Our target is the quinol monooxygenase YgiN from Rhizobium.

Target sequence: MATNNNETAALAPTTYFIKFKVKPGKNADFEKAIGEVMDGVREKETGNVYCDLLRFPEDHQTYAIVERFKDVEASAIHAEGEHIETFKAAILKNDLLDGPPEVQDLAFIRSK

Starting nanobody, numbered sequentially along the chain: EVQLVESGGGLVQAGGSLRLSCVASGITRPSLQMAWYRQPPGNERDWVATIARSLITYADSVKGRFTVSRDNAKNTLYLQMNSLEPEDTATYYCWDHNTDIWGQGTLVTVSS

Modelled complex:
């Protein structure tokens, strides 16, 4: 950024909550596909703080990802990663999702 | 202040193609999640496709025929519609999930 003083910078989201609704019978295929994403994150994304795959206990077709990146650049690197492109292809080819994902970005405030 | 404007609708013969555009204005950064919906005459609004970050998902009825893309530099979301059928006749709407803002819609009429 230029050397100007931007004292009112907008919140830069670095934390995401993502829900996936998975088609009946596709759970194992989905878990395999997302697991490869998470492997890529672990191996290649030094800017990832955490990335957890969760499933709702009373709705086994709904999964969540909770993830945080150290900064906006790290989040952008993740979004454009080759493992994300592979995941996108797997979702389409194997018809894994039962509707649109929900994605929310959040500003990081605090951790212990 | 955020506005979405759809364009590209019109009359087309069955088997034909159209490309719809949705231009966003009044935004400071690309929306995290956008979608296409359509409302057939006399019916409720139906989901067509979603783009969430780089992940694209489609309704079963359009999969393989419709393609979503986005140009973040132009703040434009596209819907390429191929192999159109009379059942695709509807007003197509662009929706920004993060702001809950809808465009005015663009009418697509598919005749045999």
């Amino acid at each position: 950024m230029a050397t100007n003083n931007n004292e009112t910078a907008a919140l830069a989201p670095t934390t995401y909550f993502i829900k996936f609704k998975v088609k009946p019978g596709k759970n194992a295929d989905f878990e395999k596909a997302i697991g490869e994403v998470m492997d890529g994150v672990r191996e290649k994304e030094t800017g990832n703080v955490y990335c957890d795959l969760l499933r709702f206990p009373e709705d086994h077709q709904t999964y969540a990802i909770v993830e945080r990146f150290k900064d906006v650049e790290a989040s952008a690197i993740h979004a454009e990663g080759e493992h994300i492109e592979t995941f996108k292809a797997a979702i389409l080819k194997n018809d894994l999702l039962d509707g649109p994902p929900e994605v929310q970005d959040l500003a990081f405030i605090r951790s212990k | 202040e955020v506005q979405l404007v759809e364009s590209g609708g019109g009359l087309v013969q069955a088997g034909g193609s159209l490309r719809l555009s949705c231009v966003a204005s009044g935004i400071t950064r690309p929306s995290l999640q956008m979608a296409w919906y359509r409302q057939p005459p006399g019916n409720e609004r139906d989901w067509v496709a979603t783009i969430a970050r780089s992940l694209i998902t489609y309704a079963d009825s359009v999969k393989g025929r419709f393609t979503v893309s986005r140009d973040n530099a132009k703040n434009t979301l596209y819907l390429q519609m191929n192999s159109l059928e009379p059942e695709d006749t509807a007003t197509y709407y662009c929706w920004d999930h993060n702001t809950d803002i809808w465009g005015q819609g663009t009418l697509v009429t598919v005749s045999s």

Every structure and binding outcome here is a computational prediction, and none comes from an assay.

## Mutant 1: N98L

With N98L in place, the binder is predicted to underperform the parent sequence, for now our starting nanobody. The substitution replaces a polar amide in CDR3 with a hydrophobic side chain. Neither version settles convincingly on the target, so we have no contacts to explain the drop. We keep N98.

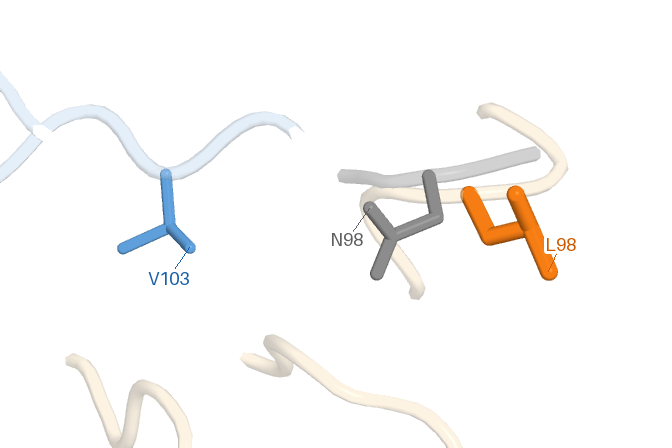
N98L near target V103, with the old side chain in gray, the new one in orange and target residues in blue. Here and below, any dashes link polar atoms that lie close in one sampled model; the text counts only contacts that most of the models share.

## Mutant 2: R29P+S54R+T57R

The predicted effect of R29P+S54R+T57R on binding is unfavorable. CDR1 trades an arginine for a rigid proline, while CDR2 gains two positive charges. There is still no reliable pose, and we cannot assign the loss to any one substitution. All three are dropped.

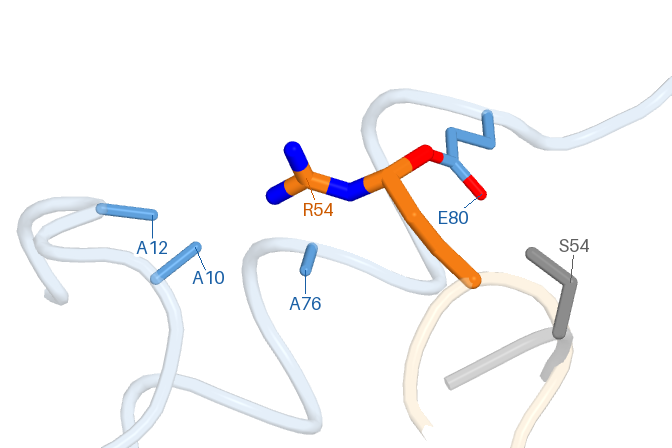
S54R near target A10, A12, A76 and E80, with the old binder laid onto the new pose.

## Mutant 3: H97F

Given H97F, the mutant is expected to fall short of the parent sequence in binding the target. This CDR3 position keeps an aromatic ring but loses its hydrogen-bonding nitrogens. With both poses uncertain, the cause stays open, and H97 remains.

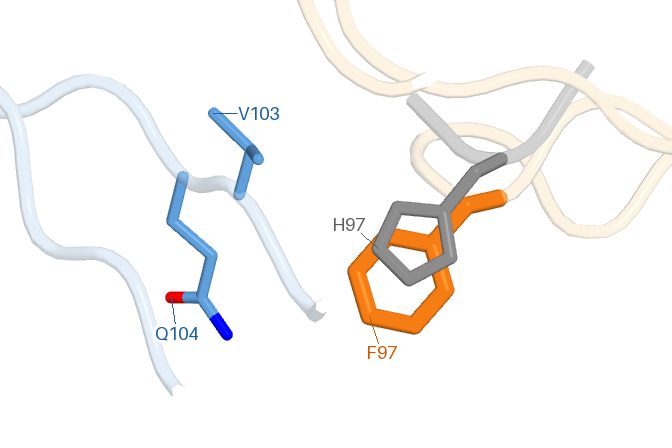
H97F near target V103 and Q104.

## Mutant 4: L55E

With L55E, the modelled binder does worse than the parent sequence. A hydrophobic CDR2 residue becomes negatively charged, but again there is no dependable placement to interpret. We retain the leucine.

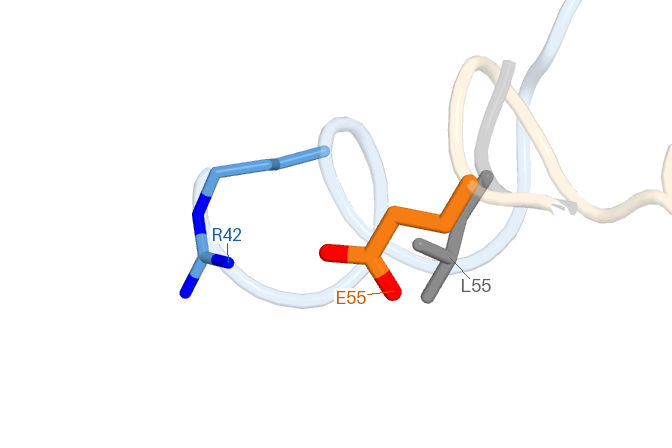
L55E near target R42, with the old binder laid onto the new pose.

## Mutant 5: R53L

The computed effect of R53L is favorable for binding, and we now have a pose we can read. The new CDR2 leucine rests against target V103, in a strand. A valine offers nothing to compensate an arginine's charge, so a nonpolar partner plausibly suits it better. This mutant becomes the parent sequence.

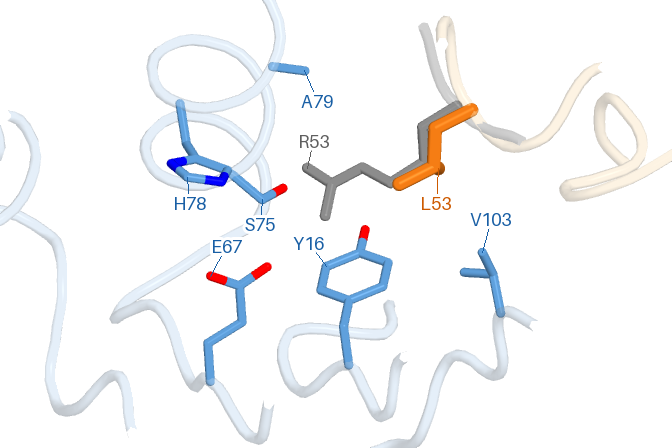
R53L near target Y16, E67, S75, H78, A79 and V103.

## Mutant 6: Q33I

Given Q33I, we expect binding far below that of the parent sequence. In CDR1, Q33 hydrogen-bonds to the backbone of target P101 and V103. An isoleucine side chain cannot make those bonds, which may be why the mutant has no credible pose. Q33 stays.

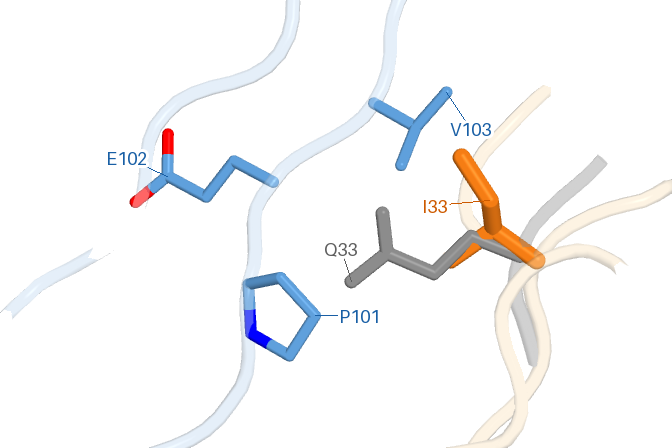
Q33I near target P101, E102 and V103, with the mutant laid onto the earlier design's pose.

## Mutant 7: Q33F

With Q33F in place, the binder is predicted to underperform the parent sequence by a wide margin. Phenylalanine also removes the amide that engages the target backbone, and the pose again becomes unreliable. Two differently shaped hydrophobes giving the same result suggests that hydrogen bonding is what matters here. We keep glutamine.

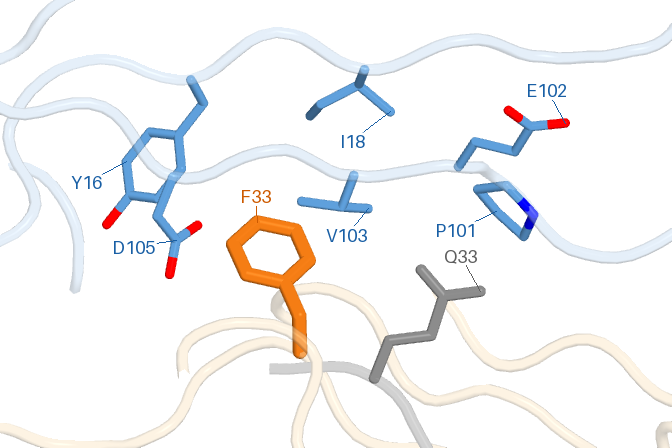
Q33F near target Y16, I18, P101, E102, V103 and D105.

## Mutant 8: L55H

L55H has a strongly unfavorable effect on predicted binding. The parent's L55 lies against K88 and I91 on a target helix, while the histidine mutant has no clear placement. A polar ring is probably a poor partner for isoleucine and the hydrocarbon stem of lysine. The leucine remains.

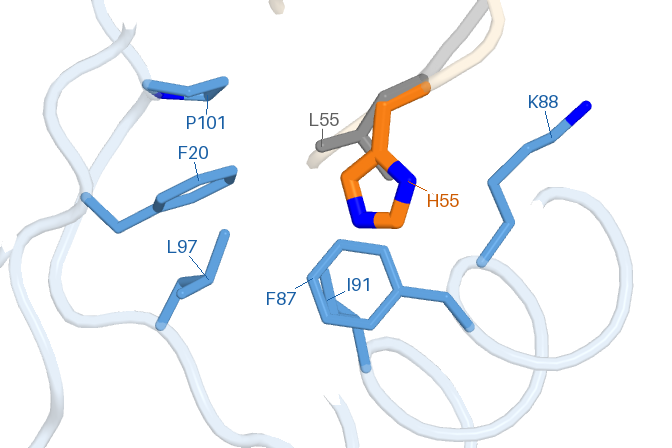
L55H near target F87, K88, I91 and P101, with the mutant laid onto the earlier design's pose.

## Mutant 9: L32R

Given L32R, the mutant is expected to bind less well than the parent sequence. L32, in CDR1, lies along target V103, Q104 and D105. You might imagine an arginine pairing with that aspartate, but no trustworthy pose emerges. Leucine's compact fit against the strand seems more useful, so we keep it.

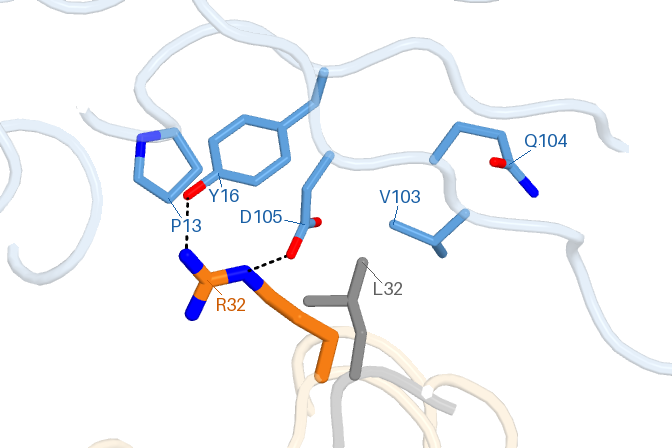
L32R near target P13, Y16, V103, Q104 and D105.

## Mutant 10: R29L

With R29L, the binder trails the parent sequence in the prediction. R29, also in CDR1, forms a salt bridge with target D105. Leucine cannot supply the charge, and the pose becomes uncertain. We infer that this pair helps position the loop, and we leave R29 alone.

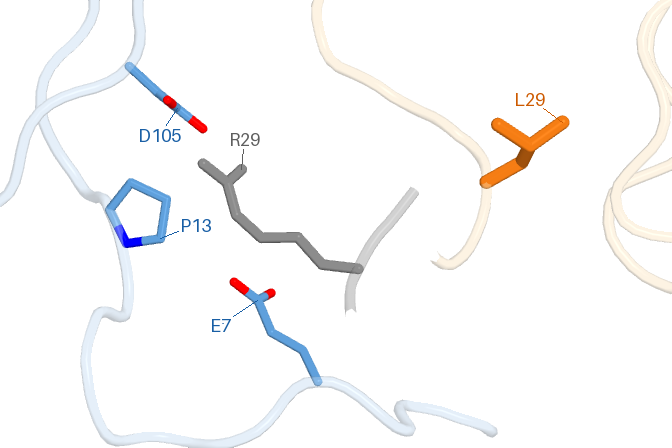
R29L near target E7, P13 and D105, with the mutant laid onto the earlier design's pose.

## Mutant 11: L53F

The modelled effect of L53F on binding is sharply unfavorable. Leucine sits against target V103, whereas phenylalanine yields no convincing pose. Hydrophobicity alone is apparently insufficient. Since leucine also does better than arginine, this spot may need a nonpolar side chain of moderate size. L53 stays.

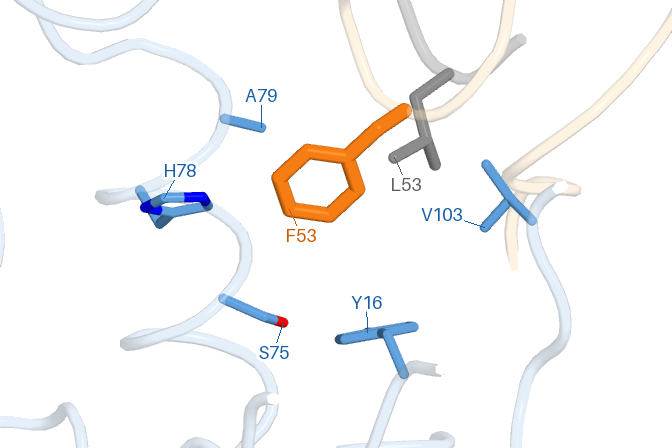
L53F near target Y16, S75, H78, A79 and V103.

## Mutant 12: A52G

Given A52G, the mutant is expected to fall far short of the parent sequence. A52 only grazes target P101 and V103, yet removing its methyl group leaves no reliable pose. Such light contact hardly explains so large a loss; perhaps glycine makes CDR2 too flexible. We keep alanine.

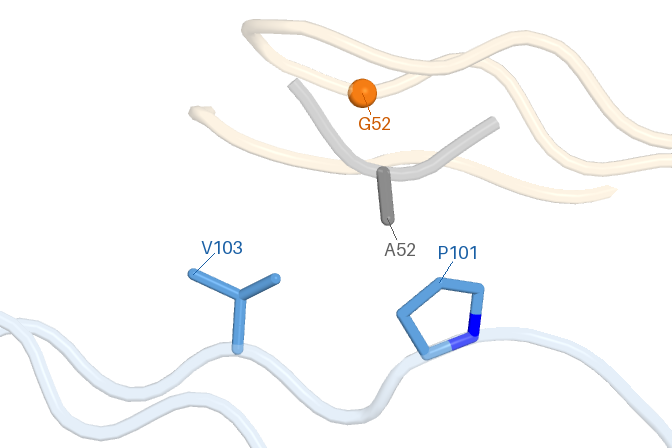
A52G near target P101 and V103.

## Mutant 13: S54L

With S54L in place, predicted binding is much weaker than for the parent sequence. S54, in CDR2, makes a backbone hydrogen bond to target K88, and the mutant has no dependable pose. Leucine has the same backbone atoms, so the trouble may be fitting its longer side chain beside the helix. We do not adopt it.

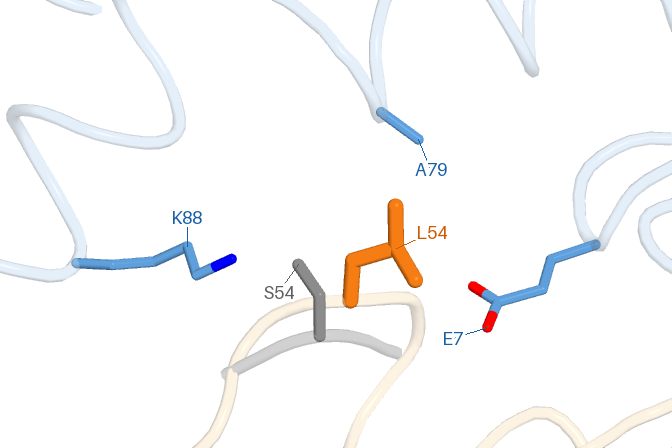
S54L near target E7, A79 and K88.

## Mutant 14: L55A

L55A is computed to be strongly unfavorable for binding. Alanine is probably too short to reproduce leucine's contacts with target K88 and I91, and the pose is no longer well defined. Together with the glutamate and histidine results, this suggests that position 55 needs both bulk and nonpolar character. L55 is retained.

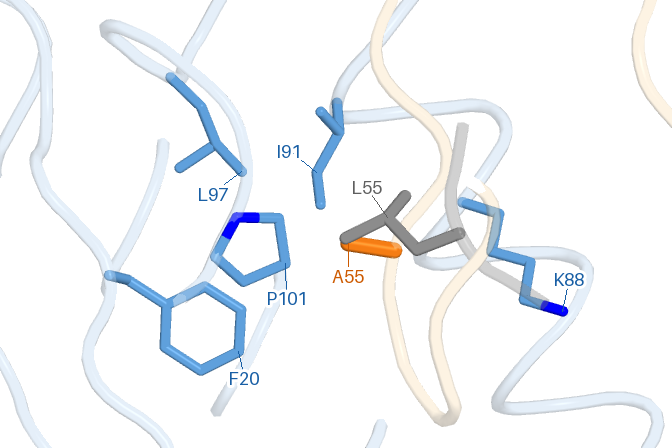
L55A near target F20, K88, I91, L97 and P101.

## Mutant 15: H97K

Given H97K, the mutant is expected to surpass the parent sequence in binding the target. Histidine brushes target E102 and V103, and lysine adds an equally light touch on Q104. Attraction to E102 could help, but no salt bridge appears. Meanwhile, binder K63 comes near target K23, a potentially repulsive pairing. The contacts do not really explain the gain, but this is our new parent sequence.

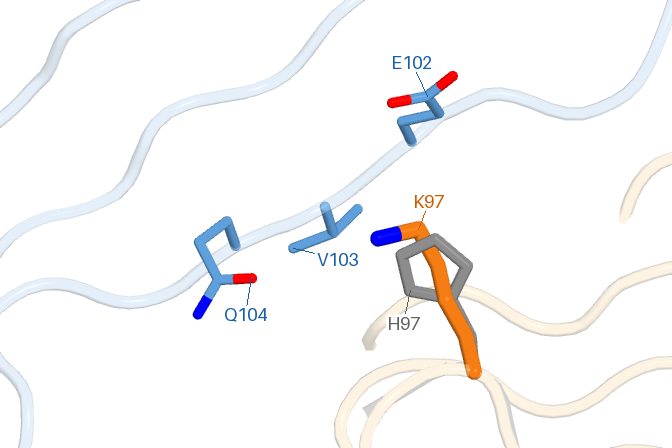
H97K near target E102, V103 and Q104.

## Mutant 16: S54V

With S54V, the binder is predicted to roughly match the parent sequence. The backbone hydrogen bond to target K88 gives way to packing against that same lysine, and binder L55 picks up target F87. These changes may offset each other. Valine, shorter than leucine, appears to fit, but the parent keeps S54.

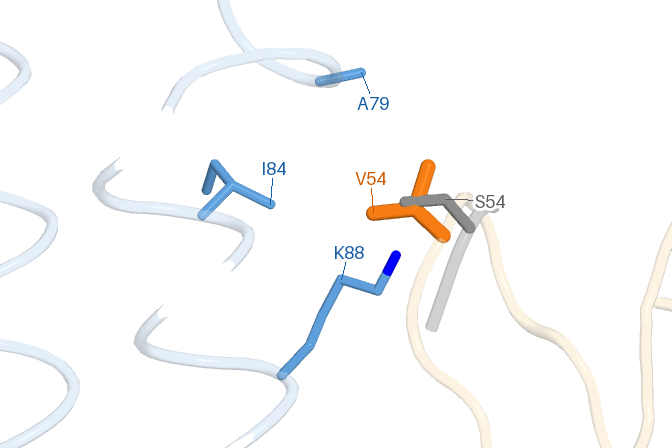
S54V near target A79, I84 and K88.

## Mutant 17: I56E

The predicted effect of I56E is favorable for binding. This CDR2 isoleucine has no persistent target contact, whereas glutamate forms a salt bridge with target K88. The gain likely comes from putting an idle position to work without sacrificing any packing. Notice that the same residue type fares poorly next door, at position 55. We carry E56 into the parent sequence.

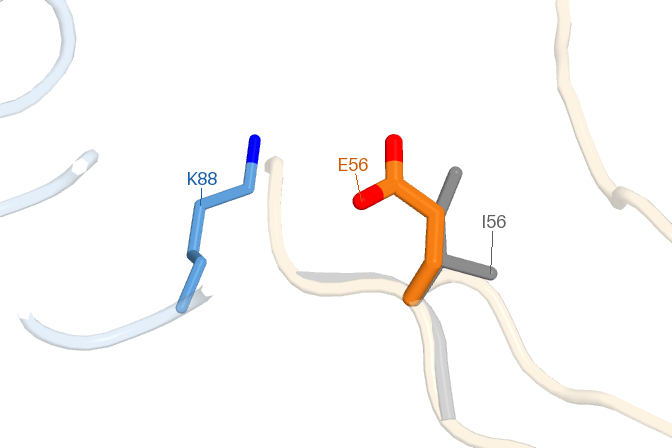
I56E near target K88.

## Mutant 18: M34L+S54V+L55I

Given M34L+S54V+L55I, the mutant is expected to bind better than the parent sequence. Position 34, in CDR1, makes no lasting target contact with either side chain. V54 keeps the backbone hydrogen bond to target K88 and packs against it too. At position 55, leucine's contacts with target K88 and I91 become isoleucine's contacts with F87, I91 and P101.

Nearby, binder A52 now packs against target P101, binder T57 shifts from P101 to P100, and binder Y58 meets target L92. CDR2 seems to seat itself more fully, but we cannot credit one substitution, and S54V alone was about neutral in the earlier background. All three are kept.

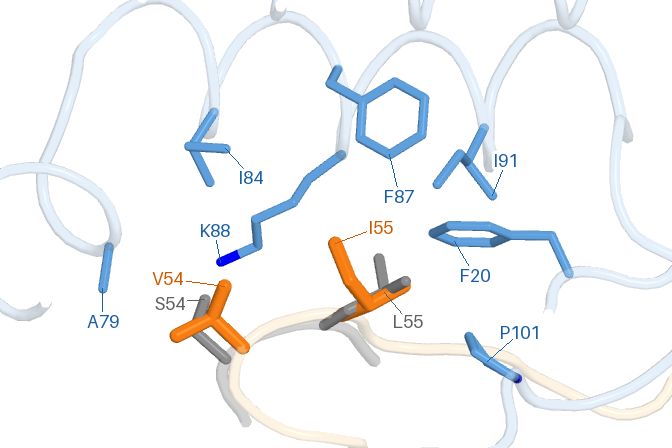
L55I and S54V near target F20, A79, I84, F87, K88, I91 and P101.

## What this target wants

Our best design carries M34L+R53L+S54V+L55I+I56E+H97K. Its predicted binding is far better than that of the starting nanobody, although confidence in the modelled interface is only moderate.

Final sequence: EVQLVESGGGLVQAGGSLRLSCVASGITRPSLQLAWYRQPPGNERDWVATIALVIETYADSVKGRFTVSRDNAKNTLYLQMNSLEPEDTATYYCWDKNTDIWGQGTLVTVSS

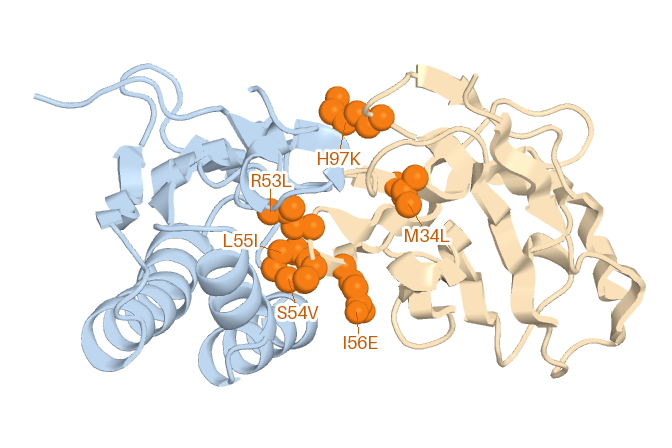
The whole final complex, with the target in pale blue, the binder in pale orange and side chains that differ from the start as orange spheres.

The predictions favor an interface led by CDR2, with medium-sized aliphatic side chains at its center. Binder L53 covers target Y16, I18 and V103, while leucine or isoleucine at position 55 meets the helix around I91. Beside them, the models prefer alanine at 52, serine or valine at 54, and glutamate at 56 to pair with target K88.

Along target P101 to D105, they favor the CDR1 trio of Q33 for backbone hydrogen bonding, L32 for packing and R29 for a salt bridge. Lysine is preferred at 97 in CDR3, for unclear reasons. The framework also takes part, though we never vary it: binder W47 rests on target P100, and binder D60 and K63 pair with target K23 and D95 respectively, each also lying near a like charge.

The predictions argue against hydrophobes at 29 or 33, arginine at 32, glycine at 52, arginine or phenylalanine at 53, leucine at 54, and polar or very small residues at 55. In these models, the target rewards nonpolar side chains of the right size, bordered by polar groups that each have a partner.